User: The target is the molybdopterin synthase sulfur carrier subunit from a Deltaproteobacteria bacterium: MGTNTSASPRKQFFPEAIRMRITLRYFAAVREKLRRSEEERDLPAGATVRTVWEMLVQEHPELSVMEKSMSFAVAQEYVDRDHPLQDNDELACIPPVSGGR

The starting antibody Fv, with heavy (HC) and light (LC) chains each numbered sequentially, is: VH: EVQLQESGPSLVKPSQTLSLTCSVTGDSITSGAWSWIRKFPGNKLEYMGYIFYDGYTLYHPSLKSRISITRDTSKNQYYLQLNSVTTEDTATYYCASVDDLVWGAGTTVTVSS VL: DIVLTQSPATLSVTPGDSVSLSCRASQSIDDYLHWYQQKSHESPRLLIKYATTLESGIPSRFSGSGSGTDFTLSINSVETEDFGMYFCQQSFRLPKTFGGGTKLEIK

The two are predicted to dock like this:
Amino acid sequence: MGTNTSASPRKQFFPEAIRMRITLRYFAAVREKLRRSEEERDLPAGATVRTVWEMLVQEHPELSVMEKSMSFAVAQEYVDRDHPLQDNDELACIPPVSGGR
Amino acid sequence: EVQLQESGPSLVKPSQTLSLTCSVTGDSITSGAWSWIRKFPGNKLEYMGYIFYDGYTLYHPSLKSRISITRDTSKNQYYLQLNSVTTEDTATYYCASVDDLVWGAGTTVTVSS
Amino acid sequence: DIVLTQSPATLSVTPGDSVSLSCRASQSIDDYLHWYQQKSHESPRLLIKYATTLESGIPSRFSGSGSGTDFTLSINSVETEDFGMYFCQQSFRLPKTFGGGTKLEIK
Repeated sequence: MGTNTSASPRKQFFPEAIRMRITLRYFAAVREKLRRSEEERDLPAGATVRTVWEMLVQEHPELSVMEKSMSFAVAQEYVDRDHPLQDNDELACIPPVSGGR
Repeated sequence: EVQLQESGPSLVKPSQTLSLTCSVTGDSITSGAWSWIRKFPGNKLEYMGYIFYDGYTLYHPSLKSRISITRDTSKNQYYLQLNSVTTEDTATYYCASVDDLVWGAGTTVTVSS
Repeated sequence: DIVLTQSPATLSVTPGDSVSLSCRASQSIDDYLHWYQQKSHESPRLLIKYATTLESGIPSRFSGSGSGTDFTLSINSVETEDFGMYFCQQSFRLPKTFGGGTKLEIK
């Protein structure tokens, strides 16, 4: 522990982890632009799909062109951007997939 | 040239499981992503789900509790399994590439006693 | 789910007539709207991709227009082989969805 002062705040009984770990899966143009198909990320408790997408766009601004047309899935089910994430979730990031472009 | 062909029974009884096969030739199923689509009487079309090049599957929310899409890469086939069917599942079933450019000819499945 | 509403449901015409088919989206889908033709006993065939781009091999009498929520497929001088069902389809967000279709039939 980094601090040993007995003047530290009193103990509270709450979960030890304040972060969660999720797996991100990337498809199609996202996979191509990021040059990887998946990765793991630590997120603060309460993070949503939007939290993750904004983080990815911050790191890779070229993804912003897909912002309105991105689809997301957790547990093989479509989710919206306000969907809260939970520890060990797998979030699929799926750009448009359609004929001819 | 990629070609897709559906196969399976044309008649299934209510409460049974509908099982269909899509045979793909001309390309490996691990090189693309694939879908199951159905057309109801009355001409309504519905994407049922997808299987991606790494095996990841994604299902229409209304079917999530009853559907399974799987594949056998050694046979270059992918499969639809729809549990607990009712007469409302009567439709023509298609397999297609995820870009919707290549479709099978379709197979009509009737759910009836 | 993004709902696509096609109108009219049925369009009865004589060969040589020019027609327009409408597709309206429940929210903006930019240009992620595609048009398919399906004739009896066949699988759907892509005609127009991304609202306006004619697919290779499709006759130039077919054209598409629109963006956002309102889209039109036009057929200039309908030919006898054009009769059948026409569907719009969006790929803006999953699940991809189809419109209810317009039946083009001979008068």

Expert: All structures and binding effects here come from computation, not measurement.

User: Is HC Tyr59→His affinity-enhancing, affinity-reducing or neutral?

Expert: It is predicted to be neutral, so the starting design remains the template. Either ring only grazes target Gln76 and Tyr78, suggesting there is little to lose.

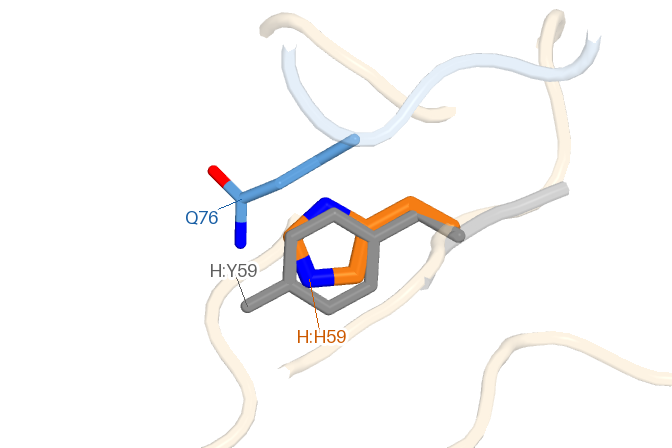
HC Tyr59→His near target Gln76, with the old side chain gray, the new one orange and target residues blue. The close-ups each come from a single predicted structure, whose polar contacts are dashed; the description keeps to bonds found in a majority of the models.

User: Is HC Ala33→Leu/HC Asp99→Asn a stronger binder than the template?

Expert: No, it is modelled as equivalent and is not kept. HC Leu33 reaches target Val97, while HC Asn99 trades a backbone hydrogen bond with target Gly99 for packing against Ser98. Other contacts with target Val97 and Ser98 are lost, perhaps offsetting the gains.

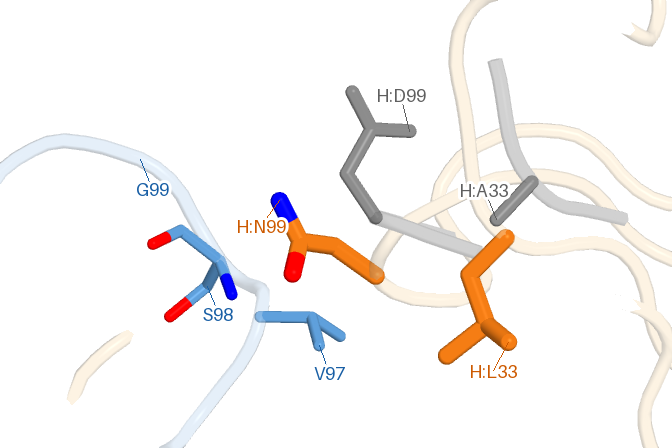
HC Ala33→Leu/HC Asp99→Asn beside target Val97, Ser98 and Gly99.

User: Does LC Asp31→Gln/LC Ser91→Leu improve, impair or maintain binding?

Expert: It likely maintains predicted binding, and the template stays. The LC Asp31 salt bridge to target Arg101 disappears, as does LC Ser91's packing against target Ser98, so both seem dispensable.

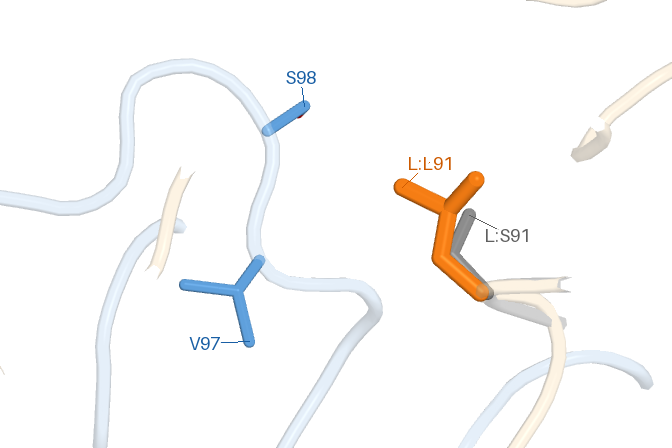
LC Ser91→Leu beside target Val97 and Ser98.

User: Is HC Tyr50→Arg a weaker or stronger partner for the target?

Expert: Much weaker, the prediction suggests. The tyrosine only brushes target Tyr78, and the arginine design has no reliably placed complex, so contacts cannot explain the drop. A charge may be poorly tolerated in this aromatic residue's space.

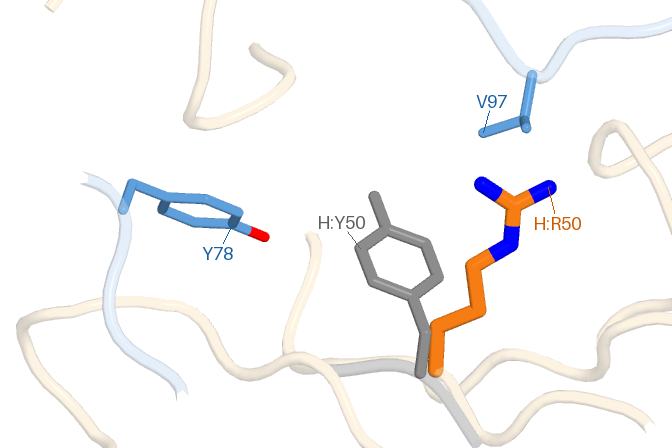
HC Tyr50→Arg laid onto the template's pose, with target Tyr78 and Val97.

User: How would you classify HC Phe52→Val/LC Phe92→Gln?

Expert: As strongly affinity-reducing in the model. HC Phe52 rests against target Phe27, and LC Phe92 against target Lys68 and Ser69. Without these rings the binding mode is uncertain. Lost packing is a plausible cause, though neither replacement can be blamed alone.

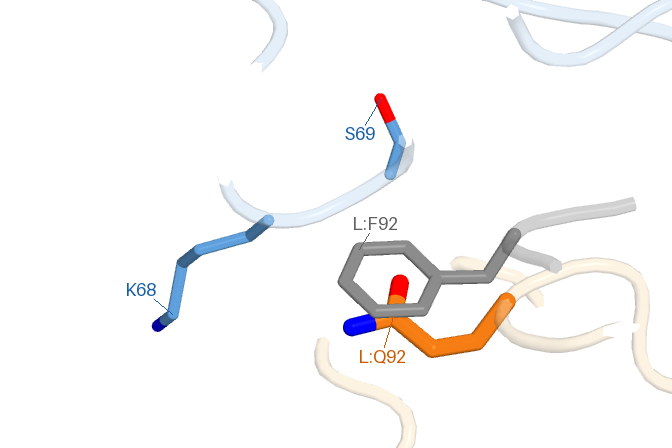
LC Phe92→Gln beside target Lys68 and Ser69.

User: Does LC His34→Thr bind more strongly than the template?

Expert: No, computed binding is about equal, and the template is unchanged. The shorter threonine loses the hydrogen bond to target Ser98, which apparently contributes little.

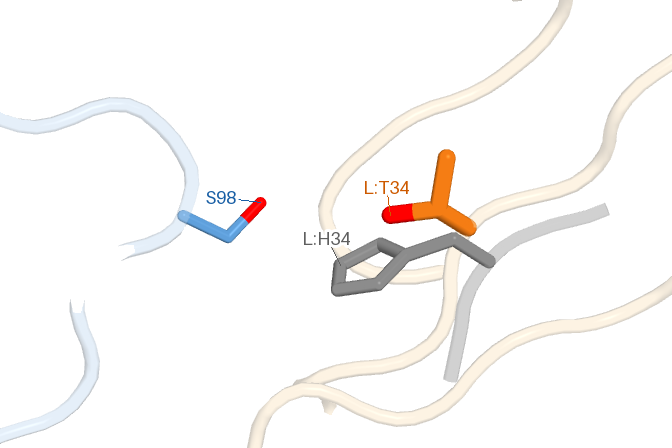
LC His34→Thr beside target Ser98.

User: Estimate what LC Leu94→Ser does to binding.

Expert: It is expected to impair it severely. The leucine nestles among target Ser71, Tyr78 and Ile94. Serine keeps the backbone hydrogen bond to target Ser71 but packs only against Tyr78, and HC Tyr53 also loses its packing with target Phe27. A small polar side chain probably leaves this largely hydrophobic patch underfilled.

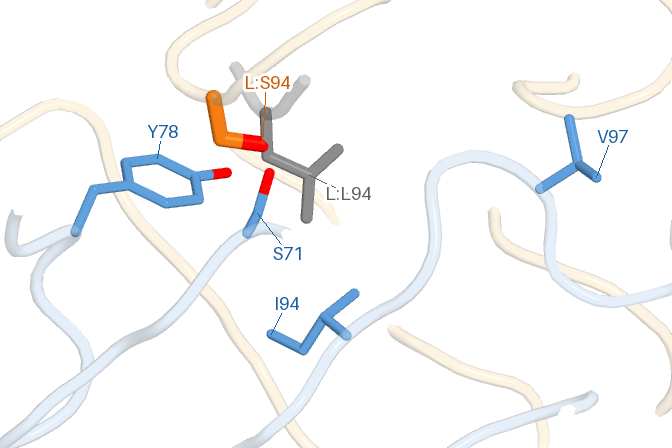
LC Leu94→Ser among target Ser71, Tyr78, Ile94 and Val97.

User: Does HC Tyr53→Trp make a weaker or stronger partner?

Expert: Weaker, by prediction, despite new light-chain contacts. Tryptophan still lies against target Phe27 and Arg31, but loses the tyrosine's hydrogen bonds to Arg31 and the Ala28 backbone. The bond to target Arg31 also vanishes in some neutral designs, so the missing backbone bond or the added bulk is the likelier cause.

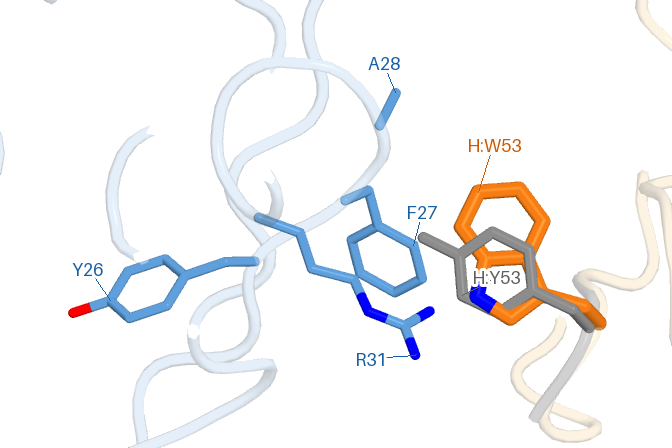
HC Tyr53→Trp beside target Phe27, Ala28 and Arg31.

User: Classify LC Tyr50→Ser/LC Arg93→Gln by its effect on affinity.

Expert: Neutral as computed, and not carried forward. LC Ser50 gives up most contact with target Arg101. LC Gln93 loses a hydrogen bond to the target Lys68 backbone but removes a positive charge near target Arg81, effects that may cancel.

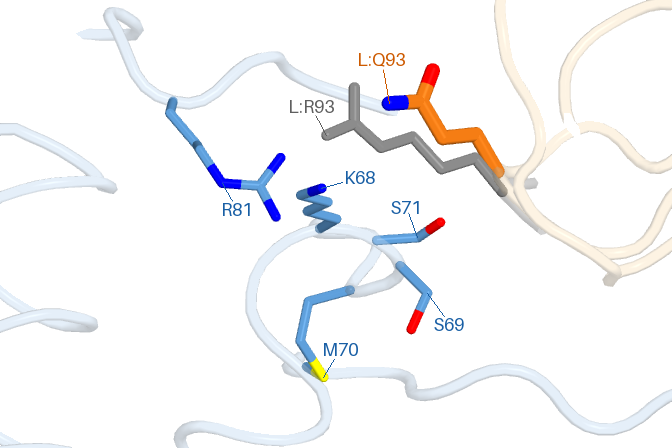
LC Arg93→Gln near target Lys68, Ser71 and Arg81.

User: Is HC Tyr56→Lys a stronger binder than the template?

Expert: No, it is predicted to be far weaker, with no dependable bound structure. The tyrosine covers target Arg25, Phe27 and Ala92. Lysine lacks that flat ring and may also be repelled by target Arg25.

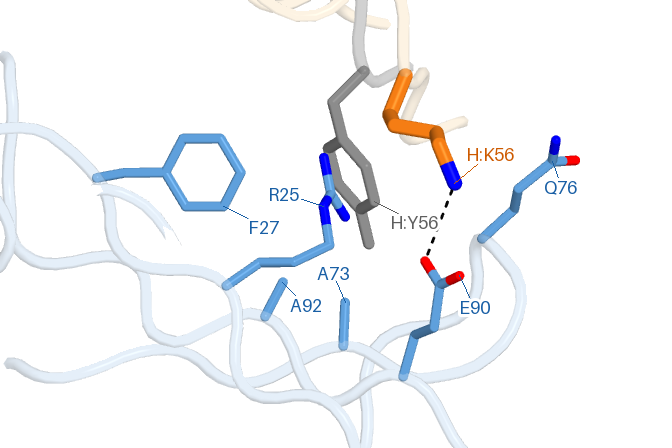
HC Tyr56→Lys near target Arg25, Phe27 and Ala92.

User: Would LC Phe92→Leu improve, impair or maintain binding?

Expert: It likely impairs it, according to the model. Leucine still meets target Lys68 and Ser69, and the contacts lost elsewhere also disappear in neutral designs, so there is no clear explanation. The broader ring may simply cover this surface better.

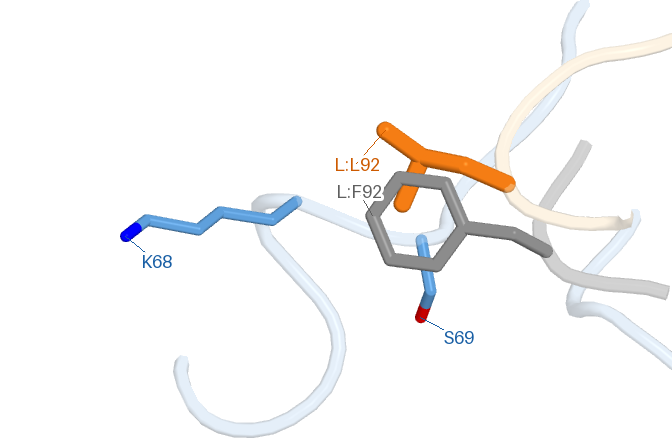
LC Phe92→Leu beside target Lys68 and Ser69.

User: Is HC Tyr56→Asp/HC Val98→Asn a weaker or stronger partner?

Expert: Far weaker in the prediction, which cannot settle on a complex. The design removes the ring over target Arg25, Phe27 and Ala92, and the valine against target Val97. Both charges at HC position 56 fare badly, suggesting the ring matters, although HC Asn98 may share the blame here.

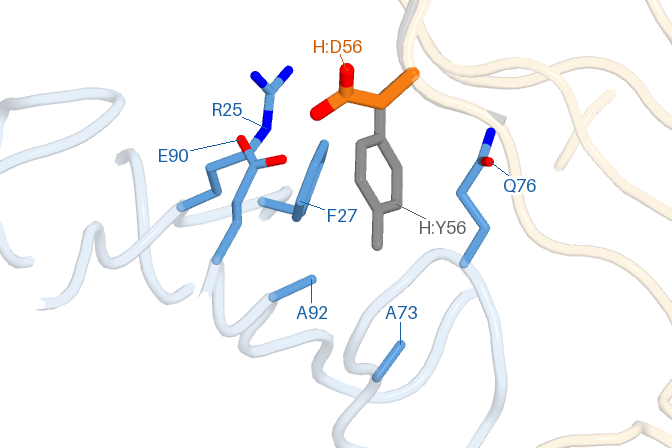
HC Tyr56→Asp laid onto the template's pose, with target Arg25, Phe27 and Ala92.

User: Is LC Tyr50→Asn enhancing, reducing or neutral for affinity?

Expert: It is expected to be neutral, so the template stands. Packing against target Arg101 is lost, while a salt bridge appears between LC Asp30 and target Lys68. The target's terminal arginine again looks like an optional contact.

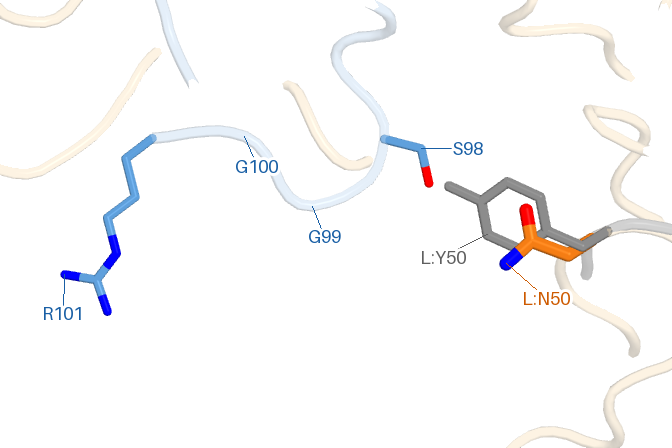
LC Tyr50→Asn near target Ser98 through Arg101.

User: Does HC Asp99→Asn/LC Lys96→Gly bind more strongly than the template?

Expert: Yes, it is predicted to be far stronger and becomes the template. HC Asn99 packs against target Val97 in place of the backbone hydrogen bond with Gly99, and LC Gly96 gives up the lysine's hydrogen bond to the target Val97 backbone. These contacts hardly explain the gain, but removing charges beside a hydrophobic valine may make it easier to bury. HC Asn99 brings no gain when paired with HC Leu33, which hints at a role for the lysine's removal, though neither replacement is tested alone.

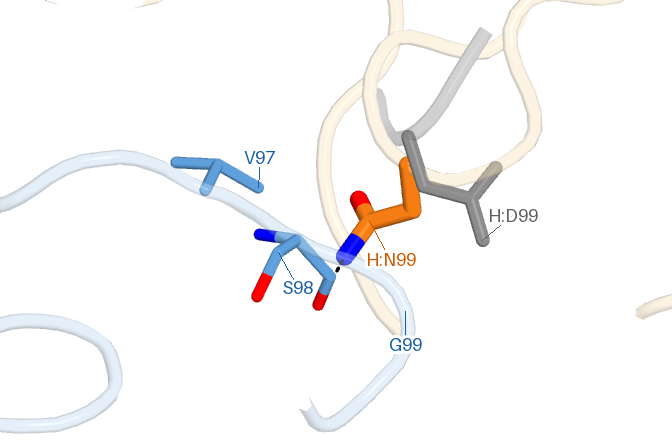
HC Asp99→Asn beside target Val97, Ser98 and Gly99.

User: Estimate the effect of LC Tyr32→Phe/LC Arg93→Gln on this template.

Expert: It likely maintains modelled binding and is not adopted. LC Phe32 still lies against target Pro96, so the hydroxyl seems unnecessary. LC Gln93 keeps contact with target Lys68 and Ser69, losing both a hydrogen bond to the Met70 backbone and the like charge near Arg81.

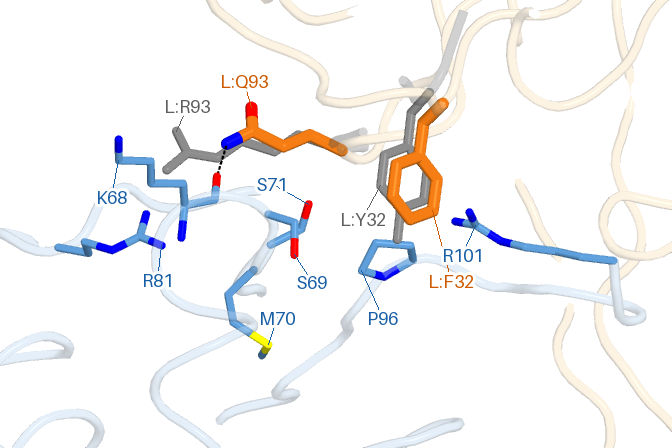
LC Tyr32→Phe/LC Arg93→Gln with target Lys68, Ser69, Met70, Arg81 and Pro96.

User: Is HC Ala33→Phe a weaker or stronger partner for the target?

Expert: Much stronger, it appears from the prediction, and it becomes the template. Alanine scarcely reaches target Val97, whereas phenylalanine presses against both Ile94 and Val97, probably filling a hydrophobic gap. The earlier leucine here reaches only target Val97 and brings no gain, so ring size may matter, but that design also retains LC Lys96.

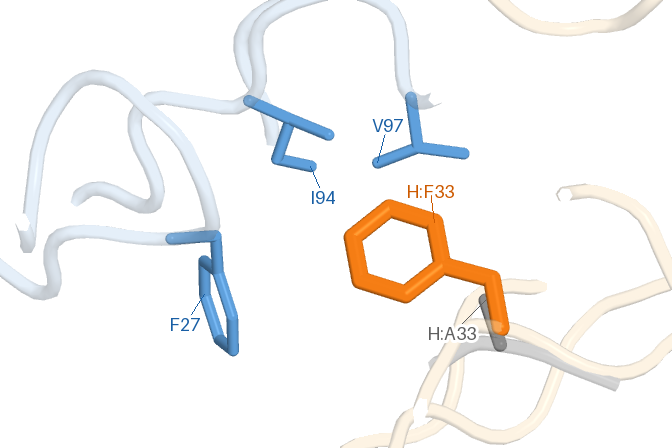
HC Ala33→Phe among target Phe27, Ile94 and Val97.

User: Which design is best overall?

Expert: HC Ala33→Phe/HC Asp99→Asn/LC Lys96→Gly, which has a confidently modelled interface and is predicted to bind far better than the start. Its sequence is: VH: EVQLQESGPSLVKPSQTLSLTCSVTGDSITSGFWSWIRKFPGNKLEYMGYIFYDGYTLYHPSLKSRISITRDTSKNQYYLQLNSVTTEDTATYYCASVNDLVWGAGTTVTVSS VL: DIVLTQSPATLSVTPGDSVSLSCRASQSIDDYLHWYQQKSHESPRLLIKYATTLESGIPSRFSGSGSGTDFTLSINSVETEDFGMYFCQQSFRLPGTFGGGTKLEIK

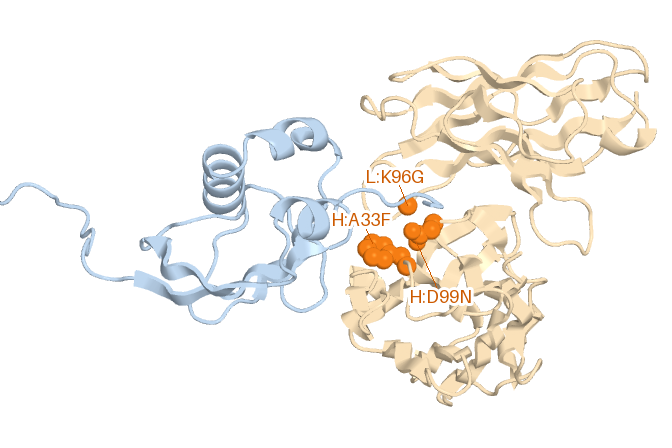
The final complex, with the target pale blue, the binder pale orange and side chains that differ from the start as orange spheres.

User: What does this target want from a binder?

Expert: The predictions favor aromatic and hydrophobic cover over target Phe27, Tyr78, Ile94 and Val97. That means phenylalanine at HC 33, a hydrogen-bonding tyrosine at HC 53, tyrosine at HC 56 and leucine at LC 94, with LC Phe92 against target Lys68 and Ser69. HC Tyr50 is worth keeping, as probably is HC Phe52, though it is only changed in a pair. Near target Val97, the uncharged combination of HC Asn99 and LC Gly96 is preferred.

They disfavor charged replacements at HC 50 or 56, tryptophan at HC 53, and smaller side chains at LC 92 or 94. HC 59 and LC 31, 32, 34, 50, 91 and 93 tolerate the replacements tried, and contacts with target Arg101 seem to add little to predicted binding.